# Edits to a nanobody directed at SdhE

The target is the FAD assembly factor SdhE from Gammaproteobacteria.

Target sequence: MVDDIELNRLSWHSRRGMLELDVLLVPFVKEAYPNLDAEDQARFRKLLACEDQDMFGWFMRREEPADPDLRRMVTIILDRVQPK

Starting nanobody, numbered sequentially rather than by an antibody scheme: QVQLQESGGGLVQPGGSLRLSCAASGFNFDTGYMSWVRQAPGEGREWVSDIELKNGRKFYADSVKGRFTIARDNVKNTLYLLMDSLKSDDTAVYYCARIDDDDYSYSLDGIDHWGQGTQVTVSS

Predicted starting complex, target first:
Amino acid sequence: MVDDIELNRLSWHSRRGMLELDVLLVPFVKEAYPNLDAEDQARFRKLLACEDQDMFGWFMRREEPADPDLRRMVTIILDRVQPK
Amino acid sequence: QVQLQESGGGLVQPGGSLRLSCAASGFNFDTGYMSWVRQAPGEGREWVSDIELKNGRKFYADSVKGRFTIARDNVKNTLYLLMDSLKSDDTAVYYCARIDDDDYSYSLDGIDHWGQGTQVTVSS
């Protein structure tokens, strides 16, 4: 169980000040992150350490991460907000 | 060995200002995170502000955003917390903290090194 102190800090780090990222990352921390298994939670924290320019390219499907952990997490995030 | 020494705490009236300092040694001041964490009397510890040392990116708790500023001096290896518009709710012991890189932890248990703390008291 992820405590409120950890979730609050994750939320502060997820607010990048860029609308394209904030609309994906901020709701994800609130709604999805607590229910991920430990490995996917670690993958999300790894994603937050990346640069905004890289994440923008990945989320807009202009580029794909070389790191498999990042690729999996980008897929999970995009699947939540995209029609199947 | 990592050493963190806070200073600059004290008694101040509401609306006042203080600058906290944390003299740091024993690690590469270009990696990982440094943070301010506070603990009010009878309460748990809470995050105040973070700085990612690689790129200087700064983060603030909502309760202090717009009033506090985290800053660093890479020449002196010193972390600062500039506190303006202080309120009684800011009364706490303020700790300097270090998180080594590649941990990616966001919990208090993930803090690798703590300072001894400096008392800030905001009283009318």

All structures and outcomes described here are predictions, and none rests on a binding measurement.

## Mutant 1

The edits Y33W, E52R, F59Y and I99T together are superior to the starting design by the score, and this mutant becomes the parent sequence. In CDR2, Glu52 only grazes target Ala49, whereas Arg52 hydrogen-bonds to its backbone. Binder positions 33 and 59 stay against target His13, although the latter leaves target Trp12. Thr99 has no stable contact, and binder Ser105 loses a backbone hydrogen bond to target Arg9. The new donor at position 52 is a plausible source of the gain, but it is not isolated here.

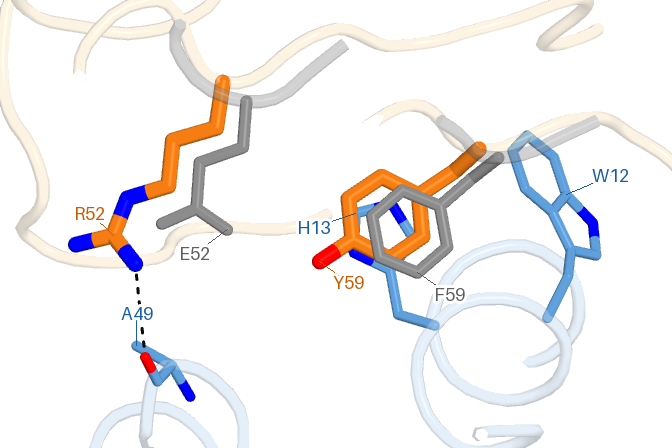
F59Y and E52R near target Trp12, His13 and Ala49, with old side chains in gray, new ones in orange and target residues in blue. In every panel, a dashed line is a polar contact in that particular model; the discussion ignores those that don't recur across predictions.

## Mutant 2

G56N with D103N is superior by the score, and both edits are carried forward. Position 56 in CDR2 has no lasting target contact before or after, and position 103 in CDR3 gives up only a marginal one with target Arg45. The contacts do not explain the improvement.

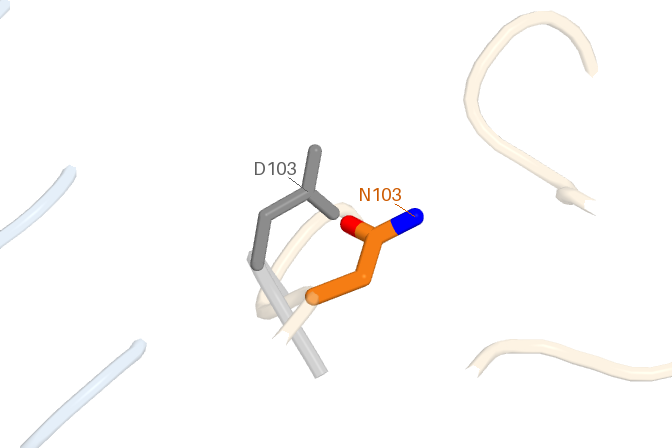
D103N, with no target residue near enough to be drawn.

## Mutant 3

Combining K54I, R57Y, S105Q and L108Y gives an inferior score, so the parent sequence stands. CDR2 loses two salt bridges, from Lys54 to target Glu51 and from Arg57 to target Asp52. Tyr57 lies against both acidic residues and bonds to the backbone of the second, which may be a poor substitute for charge pairing. Contacts at binder positions 105 and 108 are unchanged.

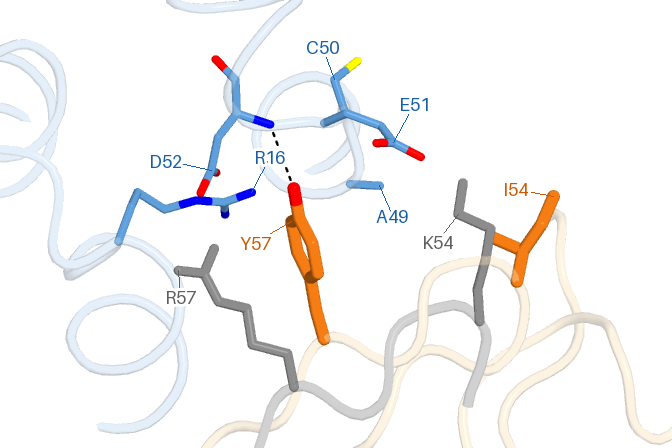
R57Y and K54I beside target Arg16, Glu51 and Asp52.

## Mutant 4

With W33Y, R52K, Y59F and T99I, the score is about level with that of the parent sequence, which is retained. Three edits restore starting residues, and the rings at binder positions 33 and 59 still meet target His13. Lys52 preserves the hydrogen bond to the backbone of target Ala49. This suggests that a positively charged donor at position 52 matters more than the other changes in mutant 1.

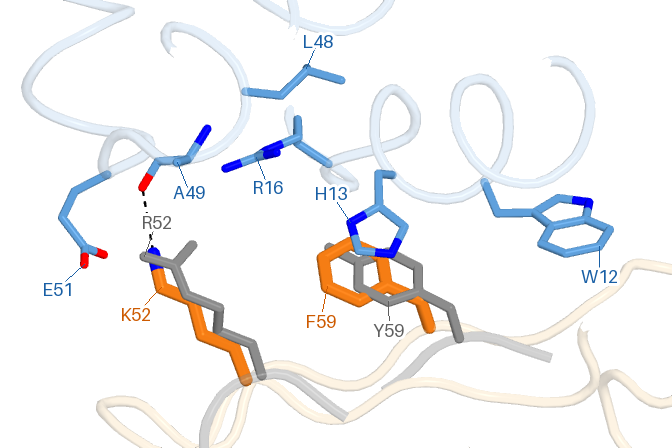
Y59F and R52K with target Trp12, His13 and Ala49.

## Mutant 5

The single edit Y106H is far inferior by the score and is discarded. Tyr106 in CDR3 nestles among target Glu6, Arg9, Leu10, His13 and Arg45, with a hydrogen bond to His13 and a backbone hydrogen bond to Arg9. With histidine, the nanobody cannot be placed reliably on the target. The smaller, more polar ring probably fills this site between helices poorly.

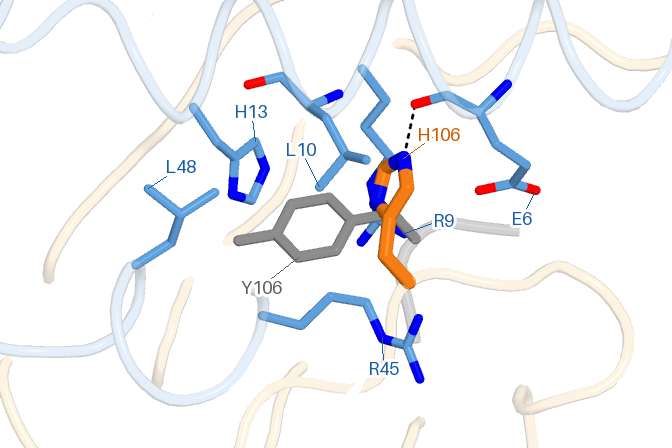
Y106H among target Glu6, Arg9, Leu10, His13 and Arg45.

## Mutant 6

D50I, R57G, Y106N and S107T make a mutant that is far inferior by the score and is not kept. No dependable complex is predicted. In the parent sequence, Asp50 forms a salt bridge with target Arg9 and a hydrogen bond with target His13, neither of which an isoleucine side chain can supply. The binder's Arg57 charge and Tyr106 ring also disappear, so blame cannot be apportioned. Ser107 has only glancing contacts to lose.

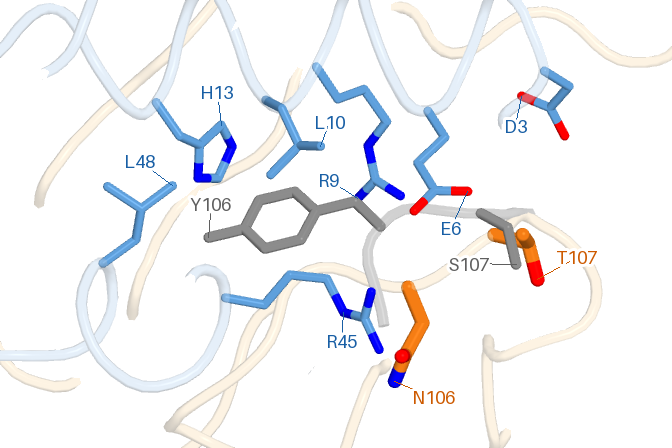
Y106N and S107T laid onto the parent's pose, near target Glu6, Arg9, His13 and Arg45.

## Mutant 7

By the score, D50R with R57L is far inferior, and the parent sequence is unchanged. The edits remove the binder's salt-bridge partners for target Arg9 and Asp52, and the binding geometry becomes uncertain. Arg50 would also put a positive charge beside target Arg9, so repulsion may compound the loss.

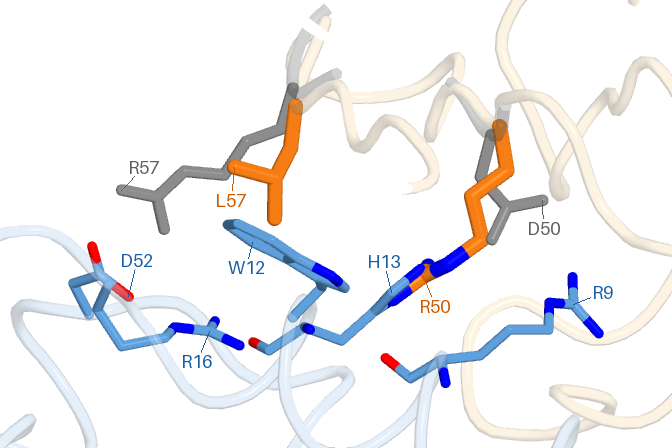
R57L and D50R laid onto the parent's pose, with target Arg9, His13, Arg16 and Asp52.

## Mutant 8

The pair N55S and D101E is superior by the score and enters the parent sequence. Ser55 brushes target Glu51 just as asparagine does, and position 101 in CDR3 remains without a stable contact. Binder Trp33 gains packing against target Ala49, so the benefit may be indirect, perhaps through a small adjustment of the loops.

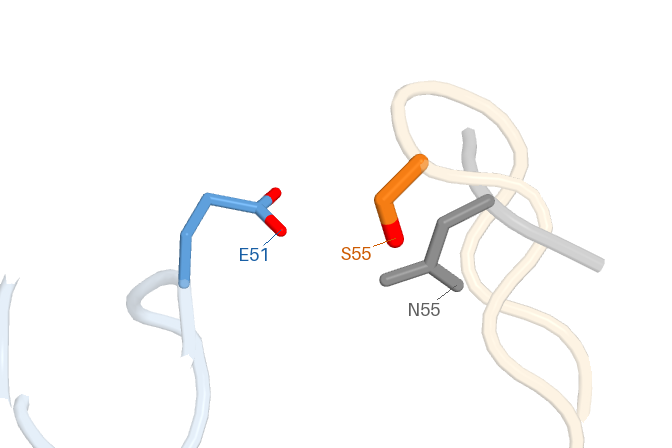
N55S beside target Glu51.

## Mutant 9

Y59F with Y104V is inferior by the score and is set aside. Tyr104 in CDR3 covers target Arg45, Lys46 and Ala49. Valine keeps the backbone hydrogen bond to Arg45 but no longer reaches Ala49. Phe59 adds contact with target Trp12, while framework Ala61 leaves that residue and framework Asp62 loses its salt bridge to target Arg15. Reduced coverage of the target helix may contribute, though several contacts shift at once.

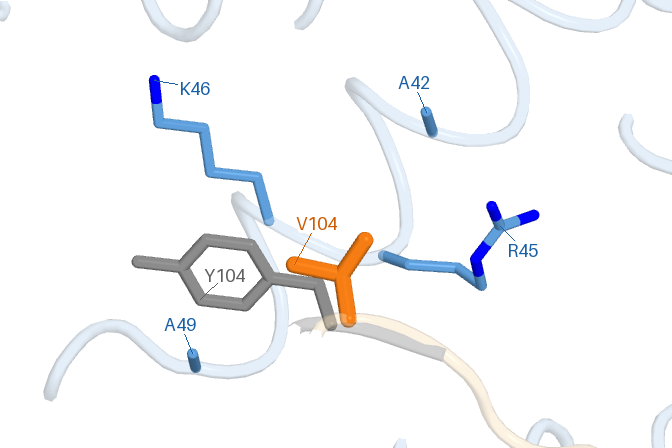
Y104V against target Arg45, Lys46 and Ala49.

## Mutant 10

The score for Y59F with T99E is inferior, and neither edit is adopted. Glu99 gains a salt bridge to target Arg9, and Phe59 reaches target Trp12. However, binder Ser105 loses its backbone bond to that arginine, and binder Tyr106 trades target Glu6 for Leu48. Since target Arg9 already pairs with binder Asp50, a second acid may disturb more than it adds.

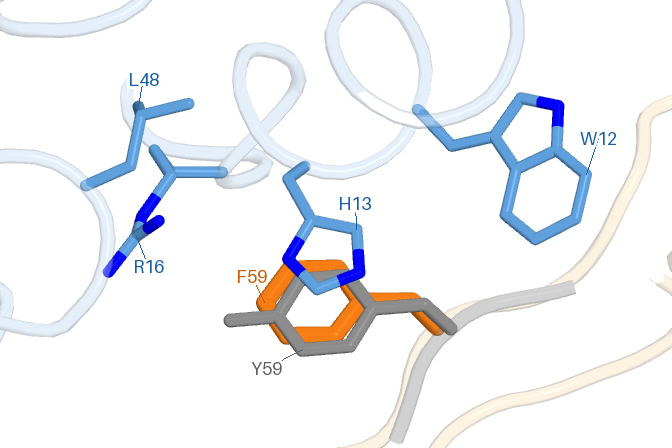
Y59F near target Trp12 and His13.

## Mutant 11

Y104K alone is inferior to the parent sequence by the score and is dropped. Lysine retains the backbone hydrogen bond to target Arg45 but none of the ring's packing along target Arg45, Lys46 and Ala49. The side chain therefore appears to matter in its own right. A flat ring can rest on the aliphatic stems of basic residues, whereas lysine brings another positive charge.

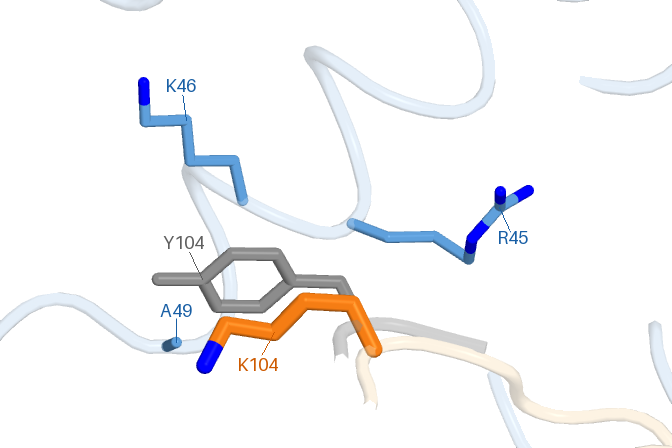
Y104K beside target Arg45, Lys46 and Ala49.

## Mutant 12

Together, D50N and Y106H are far inferior by the score, leaving the parent sequence in place. No trustworthy arrangement of the complex emerges. Asparagine resembles Asp50 in shape but lacks the charge that pairs with target Arg9. Because Y106H is already very damaging alone, the cost of that neutralization cannot be separated out.

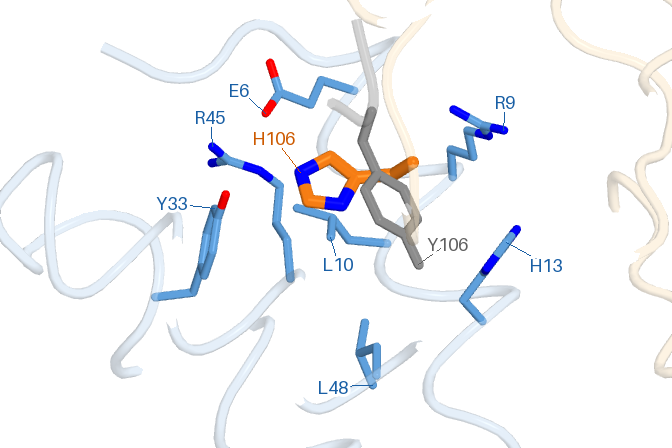
Y106H laid onto the parent's pose, among target Glu6, Arg9, Leu10, His13 and Arg45.

## Mutant 13

The mutant carrying S55H, Y104T, Y106I and S107M is far inferior by the score and goes no further. His55 gains a hydrogen bond to target Glu51, and Met107 settles against target Glu6. Meanwhile, Thr104 keeps only packing with target Arg45, and Ile106 loses target His13 altogether. The added peripheral contacts apparently cannot make up for the two CDR3 rings.

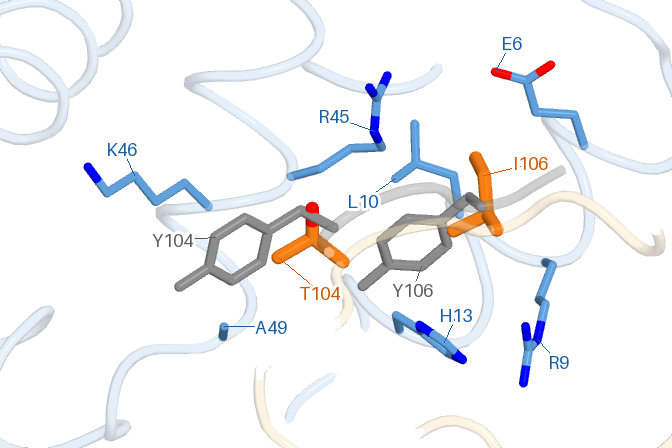
Y106I and Y104T with target Arg9, His13, Arg45, Lys46 and Ala49.

## Mutant 14

N56G, Y59F, Y104I and I111F yield a far inferior score and are not retained. Ile104 merely skims the target, lacking both the tyrosine's packing and its backbone bond to target Arg45. The salt bridge from binder Asp62 to target Arg15 also goes. These losses seem to outweigh new contacts such as Phe111 with target Arg9 and Phe59 with target Trp12. Position 56 still has no stable contact.

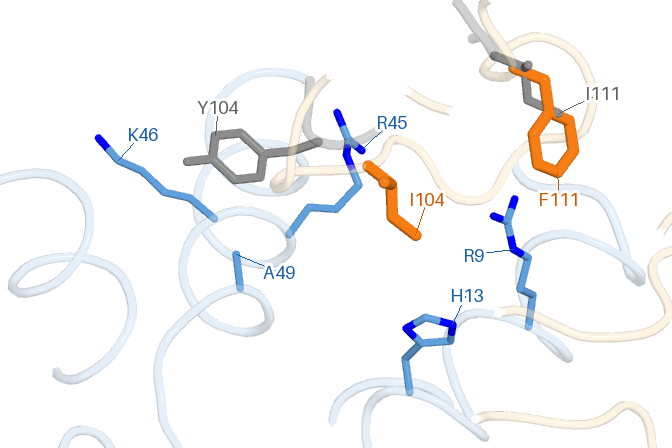
Y104I and I111F near target Arg9, His13 and Arg45.

## Mutant 15

Y104W paired with Y106H is far inferior by the score and is rejected. Trp104 lies against target Arg9 and His13, abandoning the helix that Tyr104 covers. His106 keeps much of the tyrosine's packing but loses target Glu6 and the hydrogen bond to target His13. Aromatic character alone appears insufficient, although Y106H could account for the decline without any harm from tryptophan.

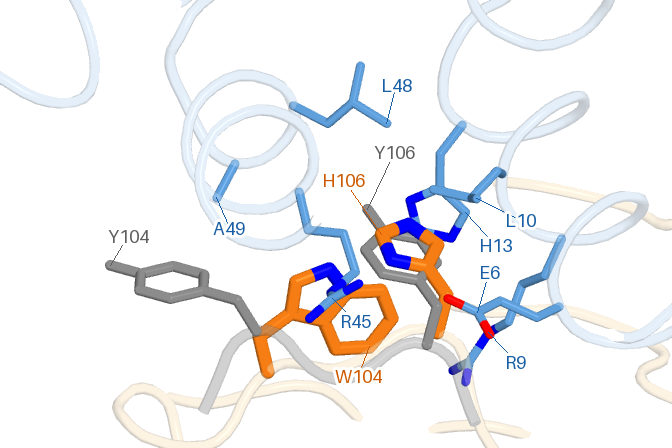
Y106H and Y104W among target Glu6, Arg9, His13, Arg45 and Ala49.

## Mutant 16

The combination of R52K, S55T, Y59F and Y104V is far inferior by the score, so the parent sequence remains. Lys52 does not bond to the backbone of target Ala49 here, unlike in mutant 4, and Val104 contacts only target Arg45. Binder Trp33 also leaves target Ala49, and binder Arg57 loses its salt bridge to target Asp52. Tolerance of lysine at position 52 may thus depend on intact packing nearby.

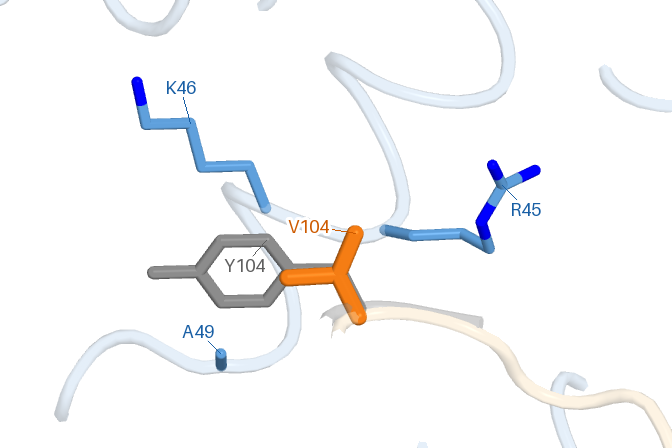
Y104V with target Arg45, Lys46 and Ala49.

## Mutant 17

The single edit Y59T is superior by the score and joins the parent sequence. Tyr59 in CDR2 rests only on target His13, whereas threonine meets both Trp12 and His13. Phenylalanine also reaches both, in mutants that bring no gain but carry other edits, so a better fit of the compact side chain is only a tentative explanation. Binder Tyr106 loses its hydrogen bond to target His13, suggesting that this bond is dispensable.

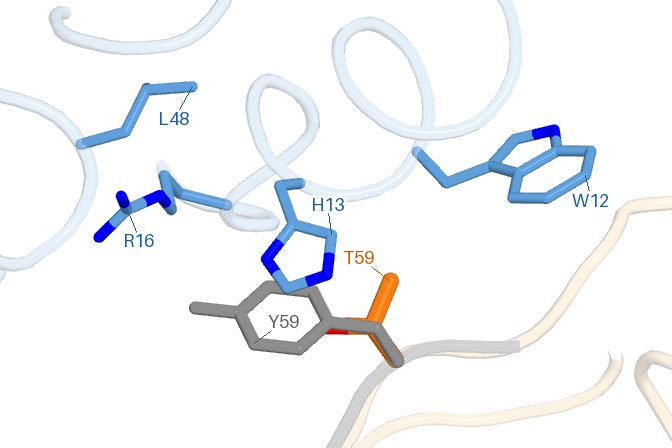
Y59T beside target Trp12 and His13.

## Mutant 18

R57Y with Y104D proves far inferior by the score and is not carried forward. Tyr57 relieves the close approach of two positive charges and hydrogen-bonds to target Arg16 and the His13 backbone, but forfeits the salt bridge to target Asp52. Asp104 exchanges the ring's broad packing for a salt bridge to target Arg45. The new polar contacts seem to be worth less than those they replace.

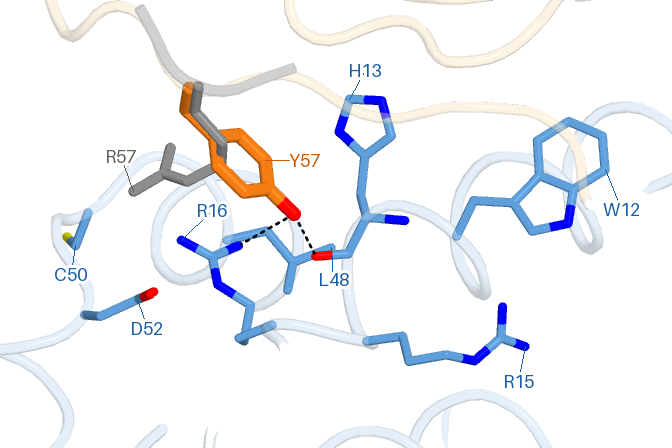
R57Y near target His13, Arg16 and Asp52.

## Mutant 19

On its own, R52M is far inferior to the parent sequence by the score and is discarded. Arg52 both lies against target Ala49 and bonds to its backbone. Methionine, whose side chain cannot donate that bond, turns to target His13, and binder Asp62 loses its salt bridge to target Arg15. This supports the inference that position 52 needs a long, positively charged donor.

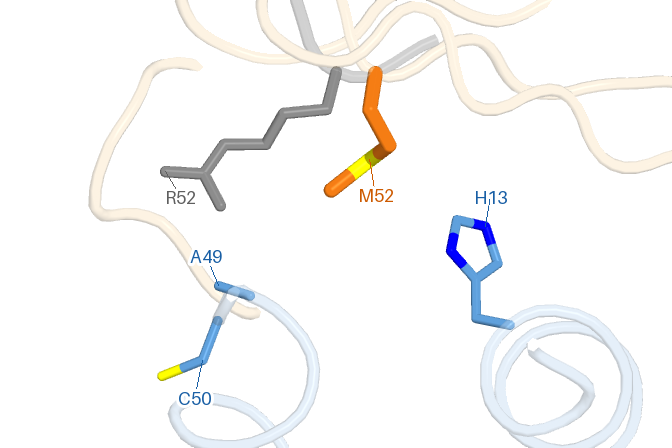
R52M with target His13, Ala49 and Cys50.

## The final design and what the target favors

Mutant 17 is the best design overall, far superior to the start by the score and with a confidently predicted interface. Relative to the starting nanobody, it carries Y33W, E52R, N55S, G56N, F59T, I99T, D101E and D103N.

Final sequence: QVQLQESGGGLVQPGGSLRLSCAASGFNFDTGWMSWVRQAPGEGREWVSDIRLKSNRKTYADSVKGRFTIARDNVKNTLYLLMDSLKSDDTAVYYCARTDEDNYSYSLDGIDHWGQGTQVTVSS

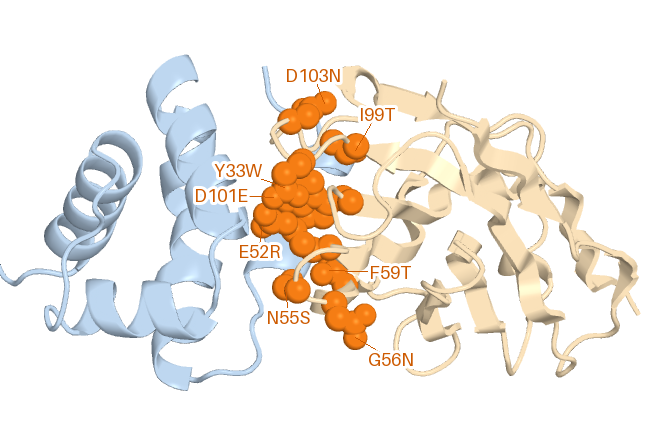
The whole final complex, with the target in pale blue, the binder in pale orange and side chains that differ from the start as orange spheres.

The predictions favor two tyrosines in CDR3. Tyr106 fills the site formed by target Glu6, Arg9, Leu10, His13 and Arg45, while Tyr104 covers target Arg45, Lys46 and Ala49. Every mutant replacing either is inferior.

In CDR2, they favor Arg52 as a donor to the backbone of target Ala49, and a compact threonine at position 59 against target Trp12 and His13. They also favor keeping complementary charges, with Asp50 facing target Arg9 and Arg57 facing target Asp52, although these positions are changed only alongside others. Binder Trp33, Asp62 and Leu108 extend the interface to target Ala49, Arg15 and Ile5, respectively.

The predictions argue against histidine at binder position 106, lysine at 104 and methionine at 52. More generally, they disfavor gaining an extra salt bridge or hydrogen bond at the expense of the tyrosine packing or the existing charge pairs.